Designing a minibinder against Helicobacter pylori UreG

The target is UreG, an accessory protein that helps activate urease in Helicobacter pylori. The site brings together both ends of the target chain and nearby strands and loops, mixing hydrophobic side chains with many acidic ones.

Target sequence: MVKIGVCGPVGSGKTALIEALTRHMSKDYDMAVITNDIYTKEDAEFMCKNSVMPRERIIGVETGGCPHTAIREDASMNLEAVEEMHGRFPNLELLLIESGGDNLSATFNPELADFTIFVIDVAEGDKIPRKGGPGITRSDLLVINKIDLAPYVGADLKVMERDSKKMRGEKPFIFTNIRAKEGLDDVIAWIKRNALLED

Starting binder, 63 residues: QTPEEKVRAFLLENLGNSEDAKRYLAYYKRVVGGGGLPLEYKEKRAEFTIKLARRLIAKRAKQ

The predicted pose of the binder on its target:
């Protein structure tokens, strides 16, 4: 399987992106999800219903501590969840790992994620890309979500584009409105091309 | 035969010295991670890379 880490601030749209990816890709690919952002069995059932995936394909990791440490320095619980998921589904192709917490500096342990998607949004304004940090500069894909909010919060998408190009060099970024499925096809195409080696 | 050598042999036999063969080899080297990982892990990553290459070959045969 290939493992994709999905990280970014709380409320940016990480969970919505994962739900949308599973909805659009799960009939074509053997998929599963590990999330550090589910705290109860009810949360897992809600994600399962929205993603149309069986419950056994979603594992919630309750870290109790700092969520970014759970995906970086002390990833033992997430690594155990990866092994459990591989044991359940030996033919698994795509594993999505959702980070918990609200942290622009969050990175994934290389044993956890083969590729990383960093999700930010426009609701906090247009400054995030030029602040930099590992999510902005080192993620394989940057998703800038909730672009419909730009006129209401005074954010300039051209400024975000300029700053993202400057901070990322050749690394791609995609503007989305996940709830409206705007830009979602571009994210799916990136995953297929880069993580699954499709044409 | 190492897992990387298995990947190289499969790609050469089925895709030759094509750009696709280079892309799939680079993918394997990325997903195998650092040099400290167990041989069994590297073998699983080689098998997955070959699986993806077989999928490409099969898709092209249908066209």
């Amino acid at each position: 399987m290939v493992k994709i880490g999905v990280c970014g601030p709380v409320g940016s749209g990480k969970t919505a992106l994962i739900e949308a990816l599973t909805r659009h890709m799960s009939k074509d690919y053997d998929m599963a999800v590990i999330t550090n952002d589910i705290y109860t069995k009810e949360d897992a059932e809600f994600m399962c219903k929205n993603s149309v995936m069986p419950r056994e394909r979603i594992i919630g990791v309750e870290t109790g501590g700092c969520p970014h440490t759970a995906i970086r320095e002390d990833a033992s619980m997430n690594l155990e969840a990866v092994e459990e998921m591989h044991g359940r589904f030996p033919n698994l192709e795509l594993l999505l790992i959702e980070s918990g917490g609200d942290n622009l500096s969050a990175t994934f342990n290389p044993e956890l994620a083969d590729f990383t998607i960093f999700v930010i949004d426009v609701a906090e304004g247009d400054k995030i890309p030029r602040k930099g940090g590992p999510g902005i500069t080192r993620s394989d894909l940057l998703v800038i979500n909730k672009i419909d909010l730009a006129p209401y919060v005074g954010a300039d998408l051209k400024v975000m584009e300029r700053d993202s190009k400057k901070m990322r060099g050749e690394k791609p970024f995609i503007f989305t409105n996940i709830r409206a499925k705007e830009g979602l096809d571009d994210v799916i195409a990136w995953i297929k091309r880069n993580a699954l080696l499709e044409d | 035969q190492t897992p990387e050598e298995k990947v190289r042999a499969f790609l050469l036999e089925n895709l030759g010295n094509s750009e696709d063969a280079k892309r799939y080899l680079a993918y394997y080297k990325r997903v195998v991670g650092g040099g400290g990982l167990p041989l069994e892990y590297k073998e699983k990553r080689a098998e997955f890379t070959i699986k993806l290459a077989r999928r490409l070959i099969a898709k092209r045969a249908k066209q």

Every structure, contact and outcome here reflects a computed picture of the interface, and none was measured in a laboratory. Each step mutates the baseline, meaning the best binder so far, and is compared with it.

1. Is the target predicted to be bound less tightly after Y27V, R30W and Y41E? Result: Yes, far less tightly, so the start remains the baseline. Binder Y27 rests against target F115, A195 and L197 and hydrogen-bonds to the A195 backbone; valine reaches only L197. Tryptophan replaces arginine's salt bridge to target D140 with a hydrogen bond and loses D114 and F115. Binder E41 puts a negative charge beside target E111. Any of these could contribute.

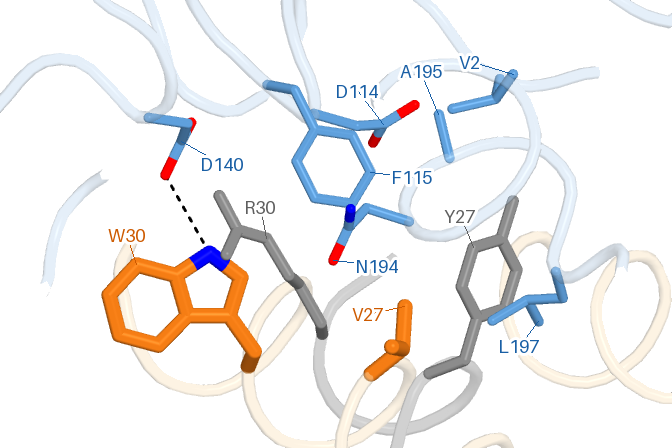
Y27V and R30W near target F115, D140 and L197, with old side chains gray, new ones orange and target residues blue. Only one of the repeated predictions is pictured each time, with dashes for its possible hydrogen bonds; the discussion ignores those that don't recur across predictions.

2. Is the R30I, R45W, R55I variant expected to keep, gain or lose binding? Result: Likely to lose a great deal, and it is dropped. The three arginines formed salt bridges with target D140, D114 and E93, respectively. Losing these plausibly matters on an acidic surface, but the variant cannot be placed reliably, so its contacts are unknown.

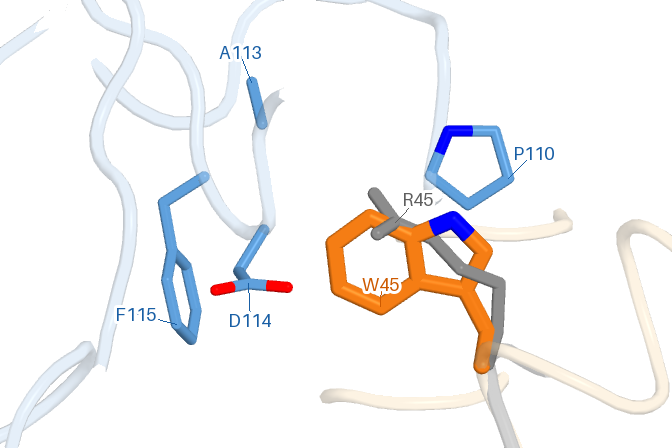
R45W near target D114 and F115, with the old binder laid onto the new pose.

3. True or false: the Y27D variant and the baseline are predicted to bind about equally? Result: False; the variant is predicted to bind worse and is set aside. Aspartate still touches target L197 but loses F115 and A195, including the backbone hydrogen bond. A short, charged side chain seems a poor substitute for a ring in this hydrophobic patch.

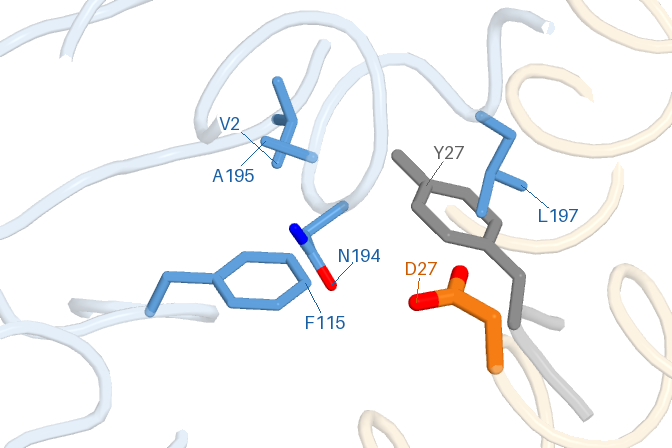
Y27D near target F115, A195 and L197.

4. Would G34K, G36D and K44R likely compromise the binder's hold? Result: Unlikely; the modelled hold tightens, and this becomes the baseline. Where glycine had no lasting contact, binder K34 lies against target P110 and D114 and hydrogen-bonds to their backbones and that of A113. Binder R44 pairs with target E83 and leans on H86, which lysine only grazed. Binder D36 makes no stable contact. The added contacts may explain the gain, but no mutation is tested alone.

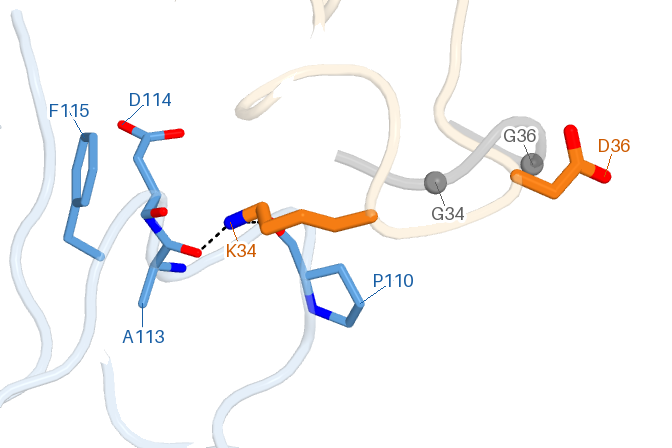
G34K and G36D near target P110, A113 and D114, with the old binder laid onto the new pose.

5. Would the L37Y, A53V variant bind less well than the baseline? Result: No, it is predicted to bind about as well, and the baseline stands. Tyrosine keeps leucine's contact with target E111 but not P110, while valine just brushes target L197. Gains and losses elsewhere may cancel.

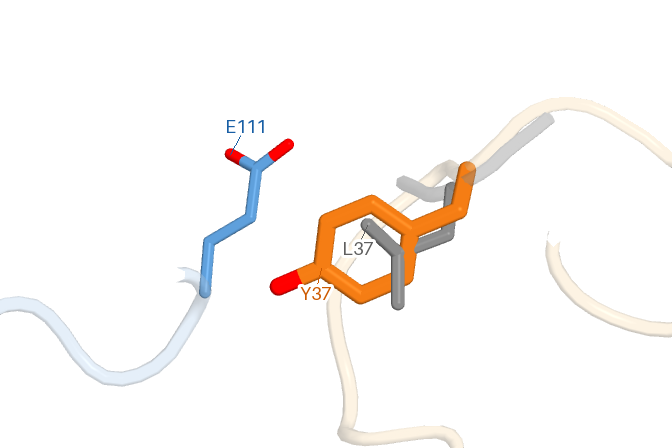
L37Y beside target E111, with the old binder laid onto the new pose.

6. What is the verdict on L37M, Y41D and R55Y: tighter, looser or the same binding? Result: Far looser in the prediction, so none is kept. Binder L37 touched target P110 and E111, binder Y41 hydrogen-bonded to target D114, and binder R55 paired with target E93 and E198. The added net negative charge may be unfavorable, but without a dependable pose the cause stays open.

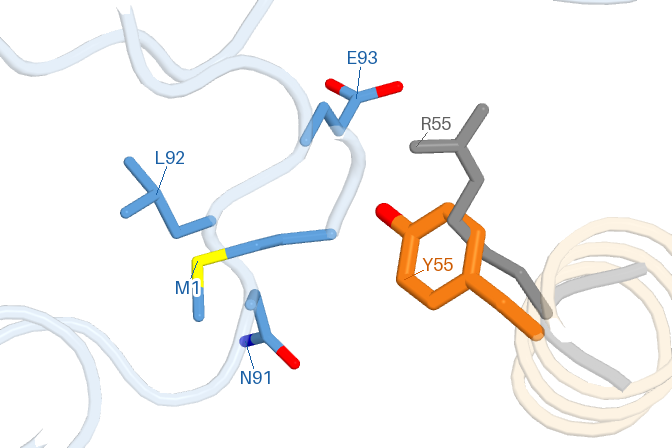
R55Y near target N91 and E93, with the old binder laid onto the new pose.

7. Will the target be bound less tightly after R44S and R55D? Result: No, computed binding is about equal, and the baseline stays. Serine gives up target E83 and H86, and aspartate exchanges salt bridges for a like charge near target E93. Binder K34 gains a salt bridge to target D140, but the contacts do not readily explain such tolerance.

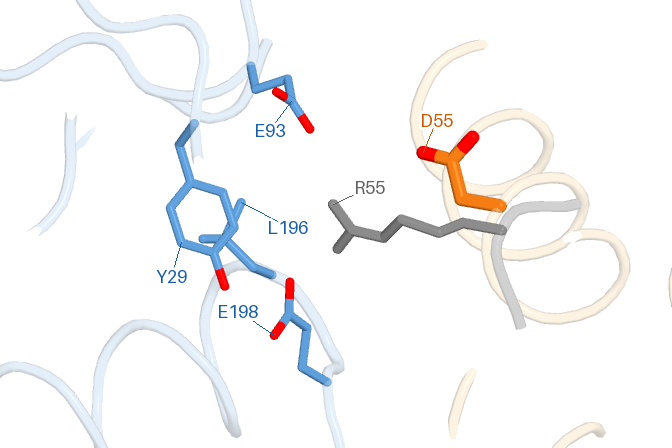
R55D near target E93, L196 and E198.

8. Should the R45Q variant be expected to keep, gain or lose binding? Result: Likely to gain slightly, and it becomes the baseline. Glutamine preserves the hydrogen bond to the target's M1 backbone. It gives up a salt bridge with target D114 but removes a positive charge near target K3, which may be a marginally favorable trade.

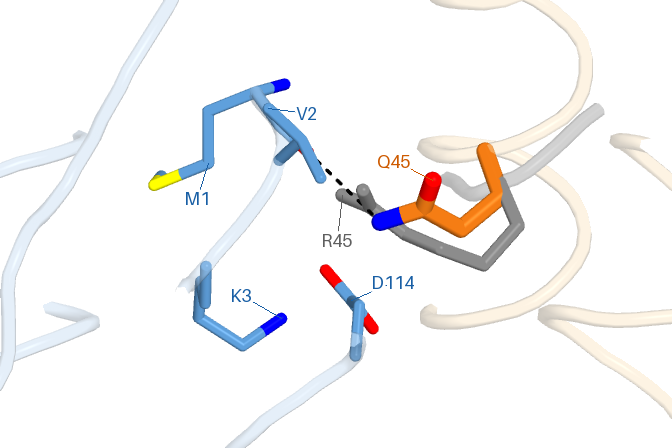
R45Q near target M1, K3 and D114.

9. True or false: the L12K, Y41E variant and the baseline bind about equally? Result: True as modelled, and neither mutation is adopted. Binder position 12 stays out of the interface. Glutamate forms a salt bridge with target K3 but sits near acidic E111 and D114, tyrosine's former partners, so attraction and repulsion may offset each other.

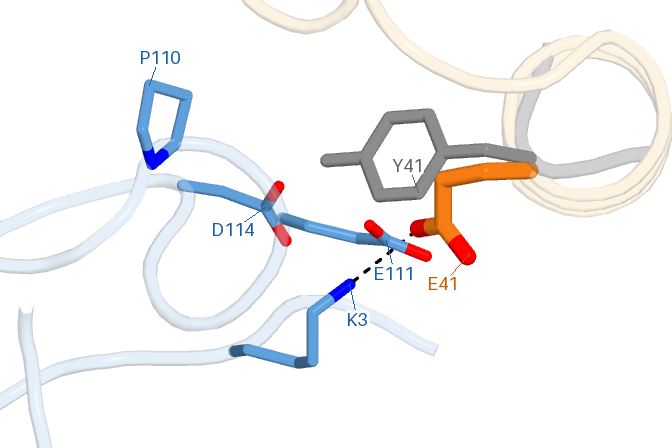
Y41E near target K3, E111 and D114.

10. Would V31L and L37F likely weaken the binder's hold? Result: Unlikely; the hold is predicted to tighten, making this the baseline. Leucine keeps target D114 and reaches V2 in place of F115. Phenylalanine stays on target E111 while leaving P110. The binder's D36 backbone also gains a hydrogen bond to target E111, and binder Y41 gains one to target K3. The larger side chains may fill the interface better, though their shares cannot be separated.

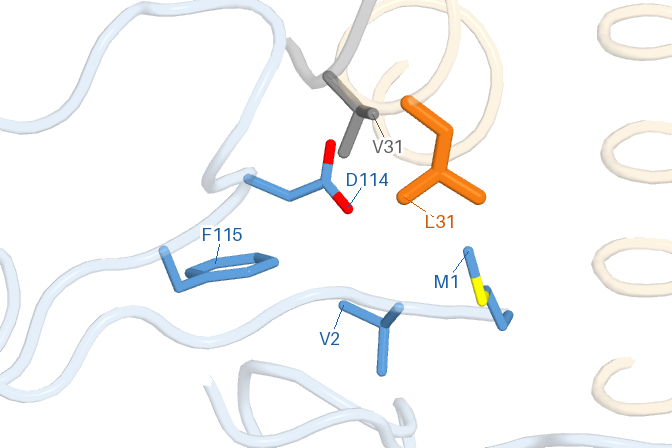
V31L near target V2, D114 and F115.

11. Would the R23I variant bind less well than the baseline? Result: No, it is expected to bind about as well, so the baseline holds. Both side chains lie against target L197, suggesting that this contact needs no charge.

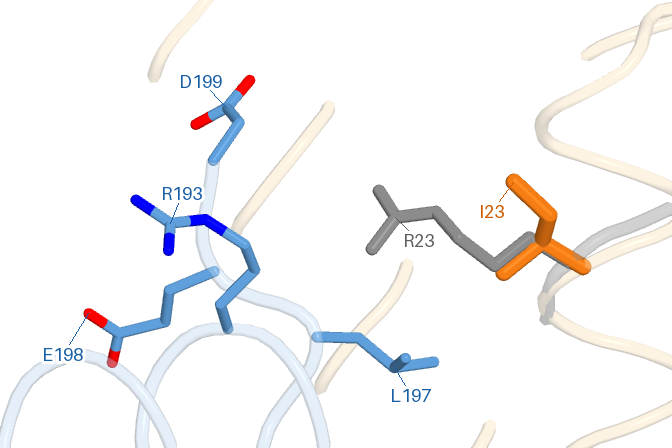
R23I near target R193, L197 and D199.

12. Do R23W and K34W give tighter, looser or the same binding? Result: About the same predicted binding, and neither is carried forward. The tryptophans take over the existing contacts with target L197 and P110, respectively, and their extra bulk apparently adds little.

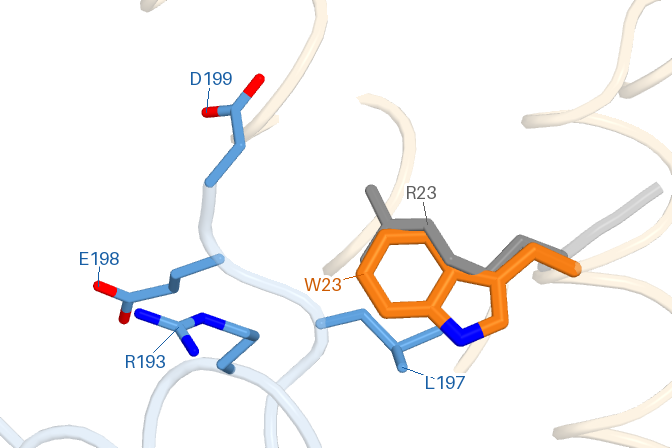
R23W near target R193, L197 and D199.

13. Will the target be held less tightly after K34Y? Result: No, about equally tightly in the model, leaving the baseline in place. Tyrosine meets target P110 as lysine does. New hydrogen bonds from binder R23 and R44 to the target backbone bring no evident benefit.

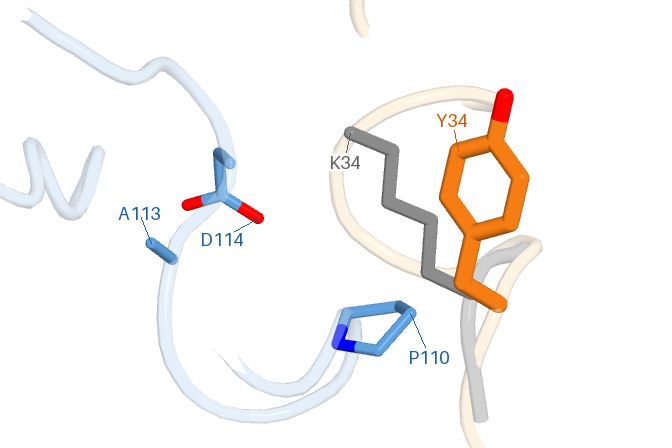
K34Y near target P110, A113 and D114.

14. Is the R30Y, K34G variant expected to keep, gain or lose binding? Result: Likely to keep it, and the baseline is unchanged. Tyrosine loses the salt bridge to target D140 but retains the F115 contact and the hydrogen bond to the D114 backbone, which may suffice. Glycine trades contact with target P110 for a hydrogen bond between its own backbone and that of target E111.

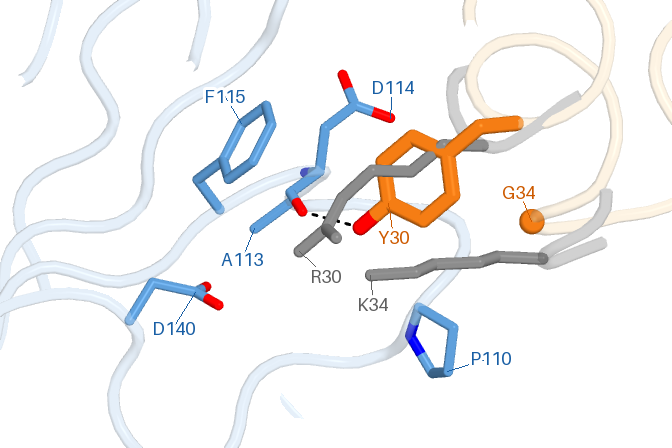
R30Y and K34G near target P110, D114, F115 and D140.

15. True or false: the E13K, L56F variant binds about as well as the baseline? Result: True by prediction, so the baseline remains. Binder position 13 has no lasting contact with either charge. Phenylalanine only grazes target D199, where leucine rested, suggesting that this contact matters little.

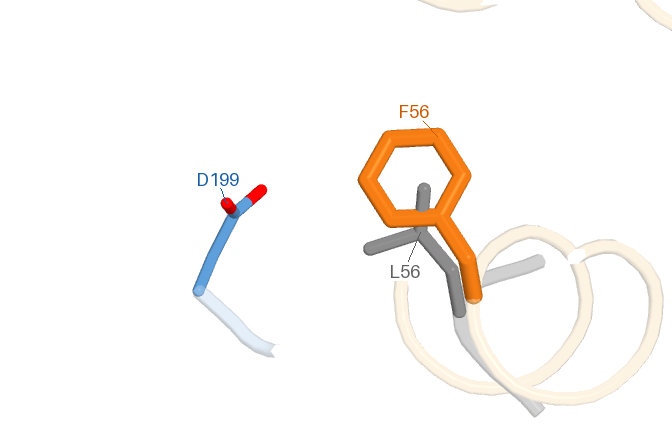
L56F beside target D199.

16. Would Y41E and R60L likely compromise the hold? Result: Unlikely; the computed hold stays about level, and neither is kept. Glutamate loses tyrosine's contacts with target K3 and H86, and leucine loses the salt bridge to target D199. Binder R23 now pairs with that aspartate, perhaps compensating.

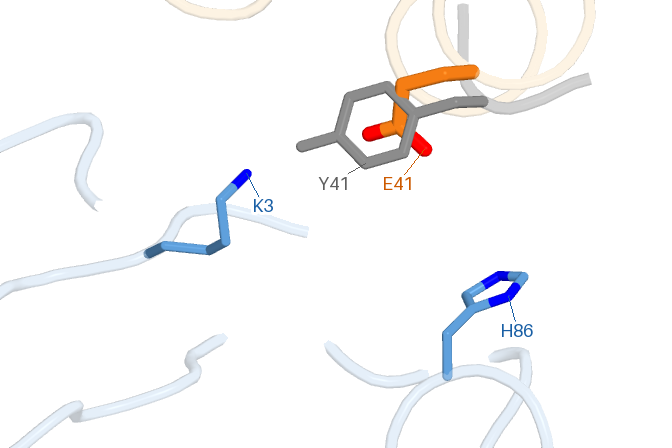
Y41E near target K3 and H86.

17. Would the G35N variant bind less well? Result: No, about as well as the baseline in the prediction, and it is not adopted. Asparagine settles against target E111, which glycine hardly reached, but binder D36 loses its backbone hydrogen bond there, possibly an even exchange.

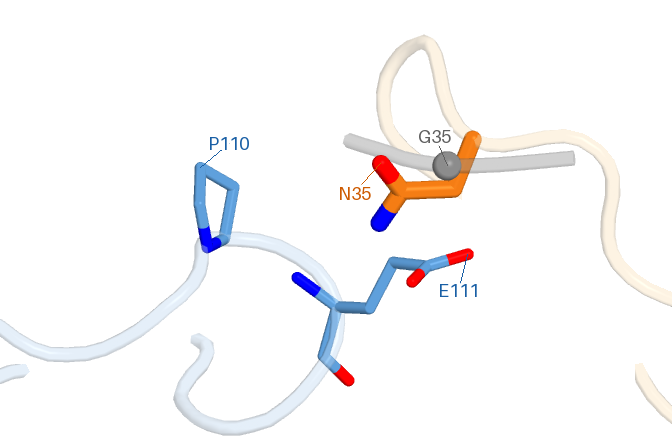
G35N near target P110 and E111.

18. What is the verdict on K34G, F37K and R60L: tighter, looser or the same? Result: Modelled binding is about the same, and the baseline stands. Glycine largely lets go of target P110. Lysine keeps contact with target E111 and hydrogen-bonds to its backbone, but approaches the positive target K3. Binder R23 again pairs with target D199 in place of binder R60, so the changes may balance.

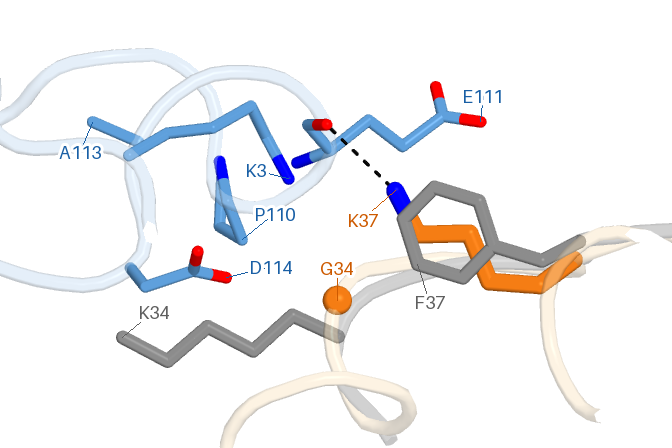
K34G and F37K near target K3, P110 and E111.

19. Will the target be bound less tightly after L12K, E19P and R60L? Result: No, predicted binding is about equal, and the baseline is retained. Binder positions 12 and 19 make no stable target contact before or after. Leucine drops the salt bridge to target D199, and binder R23 once more supplies one, which may cover the loss.

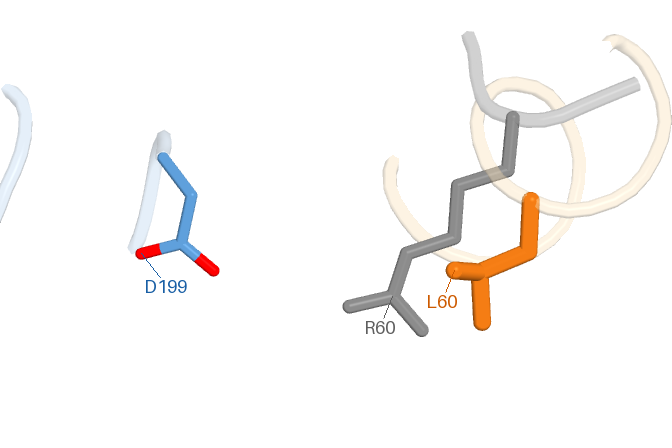
R60L beside target D199.

The best design overall comes from step 10. It carries V31L, G34K, G36D, L37F, K44R and R45Q, has a confidently modelled interface, and is predicted to bind far better than the start.

Final binder: QTPEEKVRAFLLENLGNSEDAKRYLAYYKRLVGKGDFPLEYKERQAEFTIKLARRLIAKRAKQ

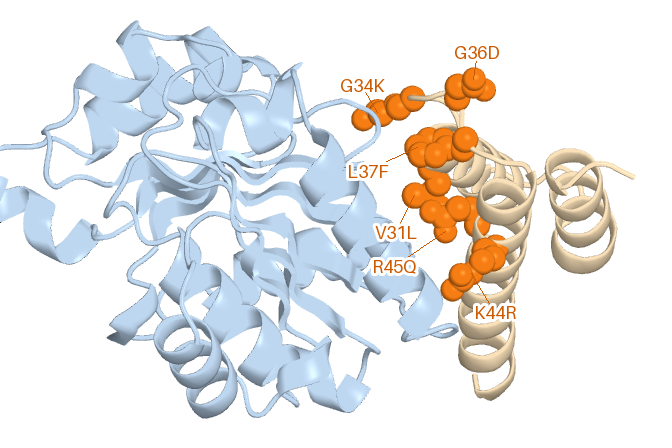
The final complex, with the target pale blue, the binder pale orange and side chains that differ from the start as orange spheres.

What does this target want from a binder? The predictions favor tyrosine at binder position 27, where it spans target V2, F115, A195 and L197 and hydrogen-bonds to the backbone. Binder Y24, F48 and L52 add packing against the target's chain ends, though they are never varied. At binder position 30, arginine or tyrosine can both reach target F115 and the D114 backbone. At position 45, near target K3, neutral glutamine is slightly preferred to arginine.

The predictions also favor the larger hydrophobic pair L31 and F37 on the binder, and K34, D36 and R44 as a group. Individual requirements there seem loose, since position 34 accepts tryptophan, tyrosine or glycine in later variants. Binder positions 23, 56 and 60 are forgiving as well.

The changes to avoid are a small or acidic side chain at binder position 27, hydrophobic replacement of the arginines at 30, 45 and 55 together, and the combination of L37M, Y41D and R55Y. Several salt bridges can be given up at little predicted cost, so charge pairing alone is a poor guide to this acidic surface.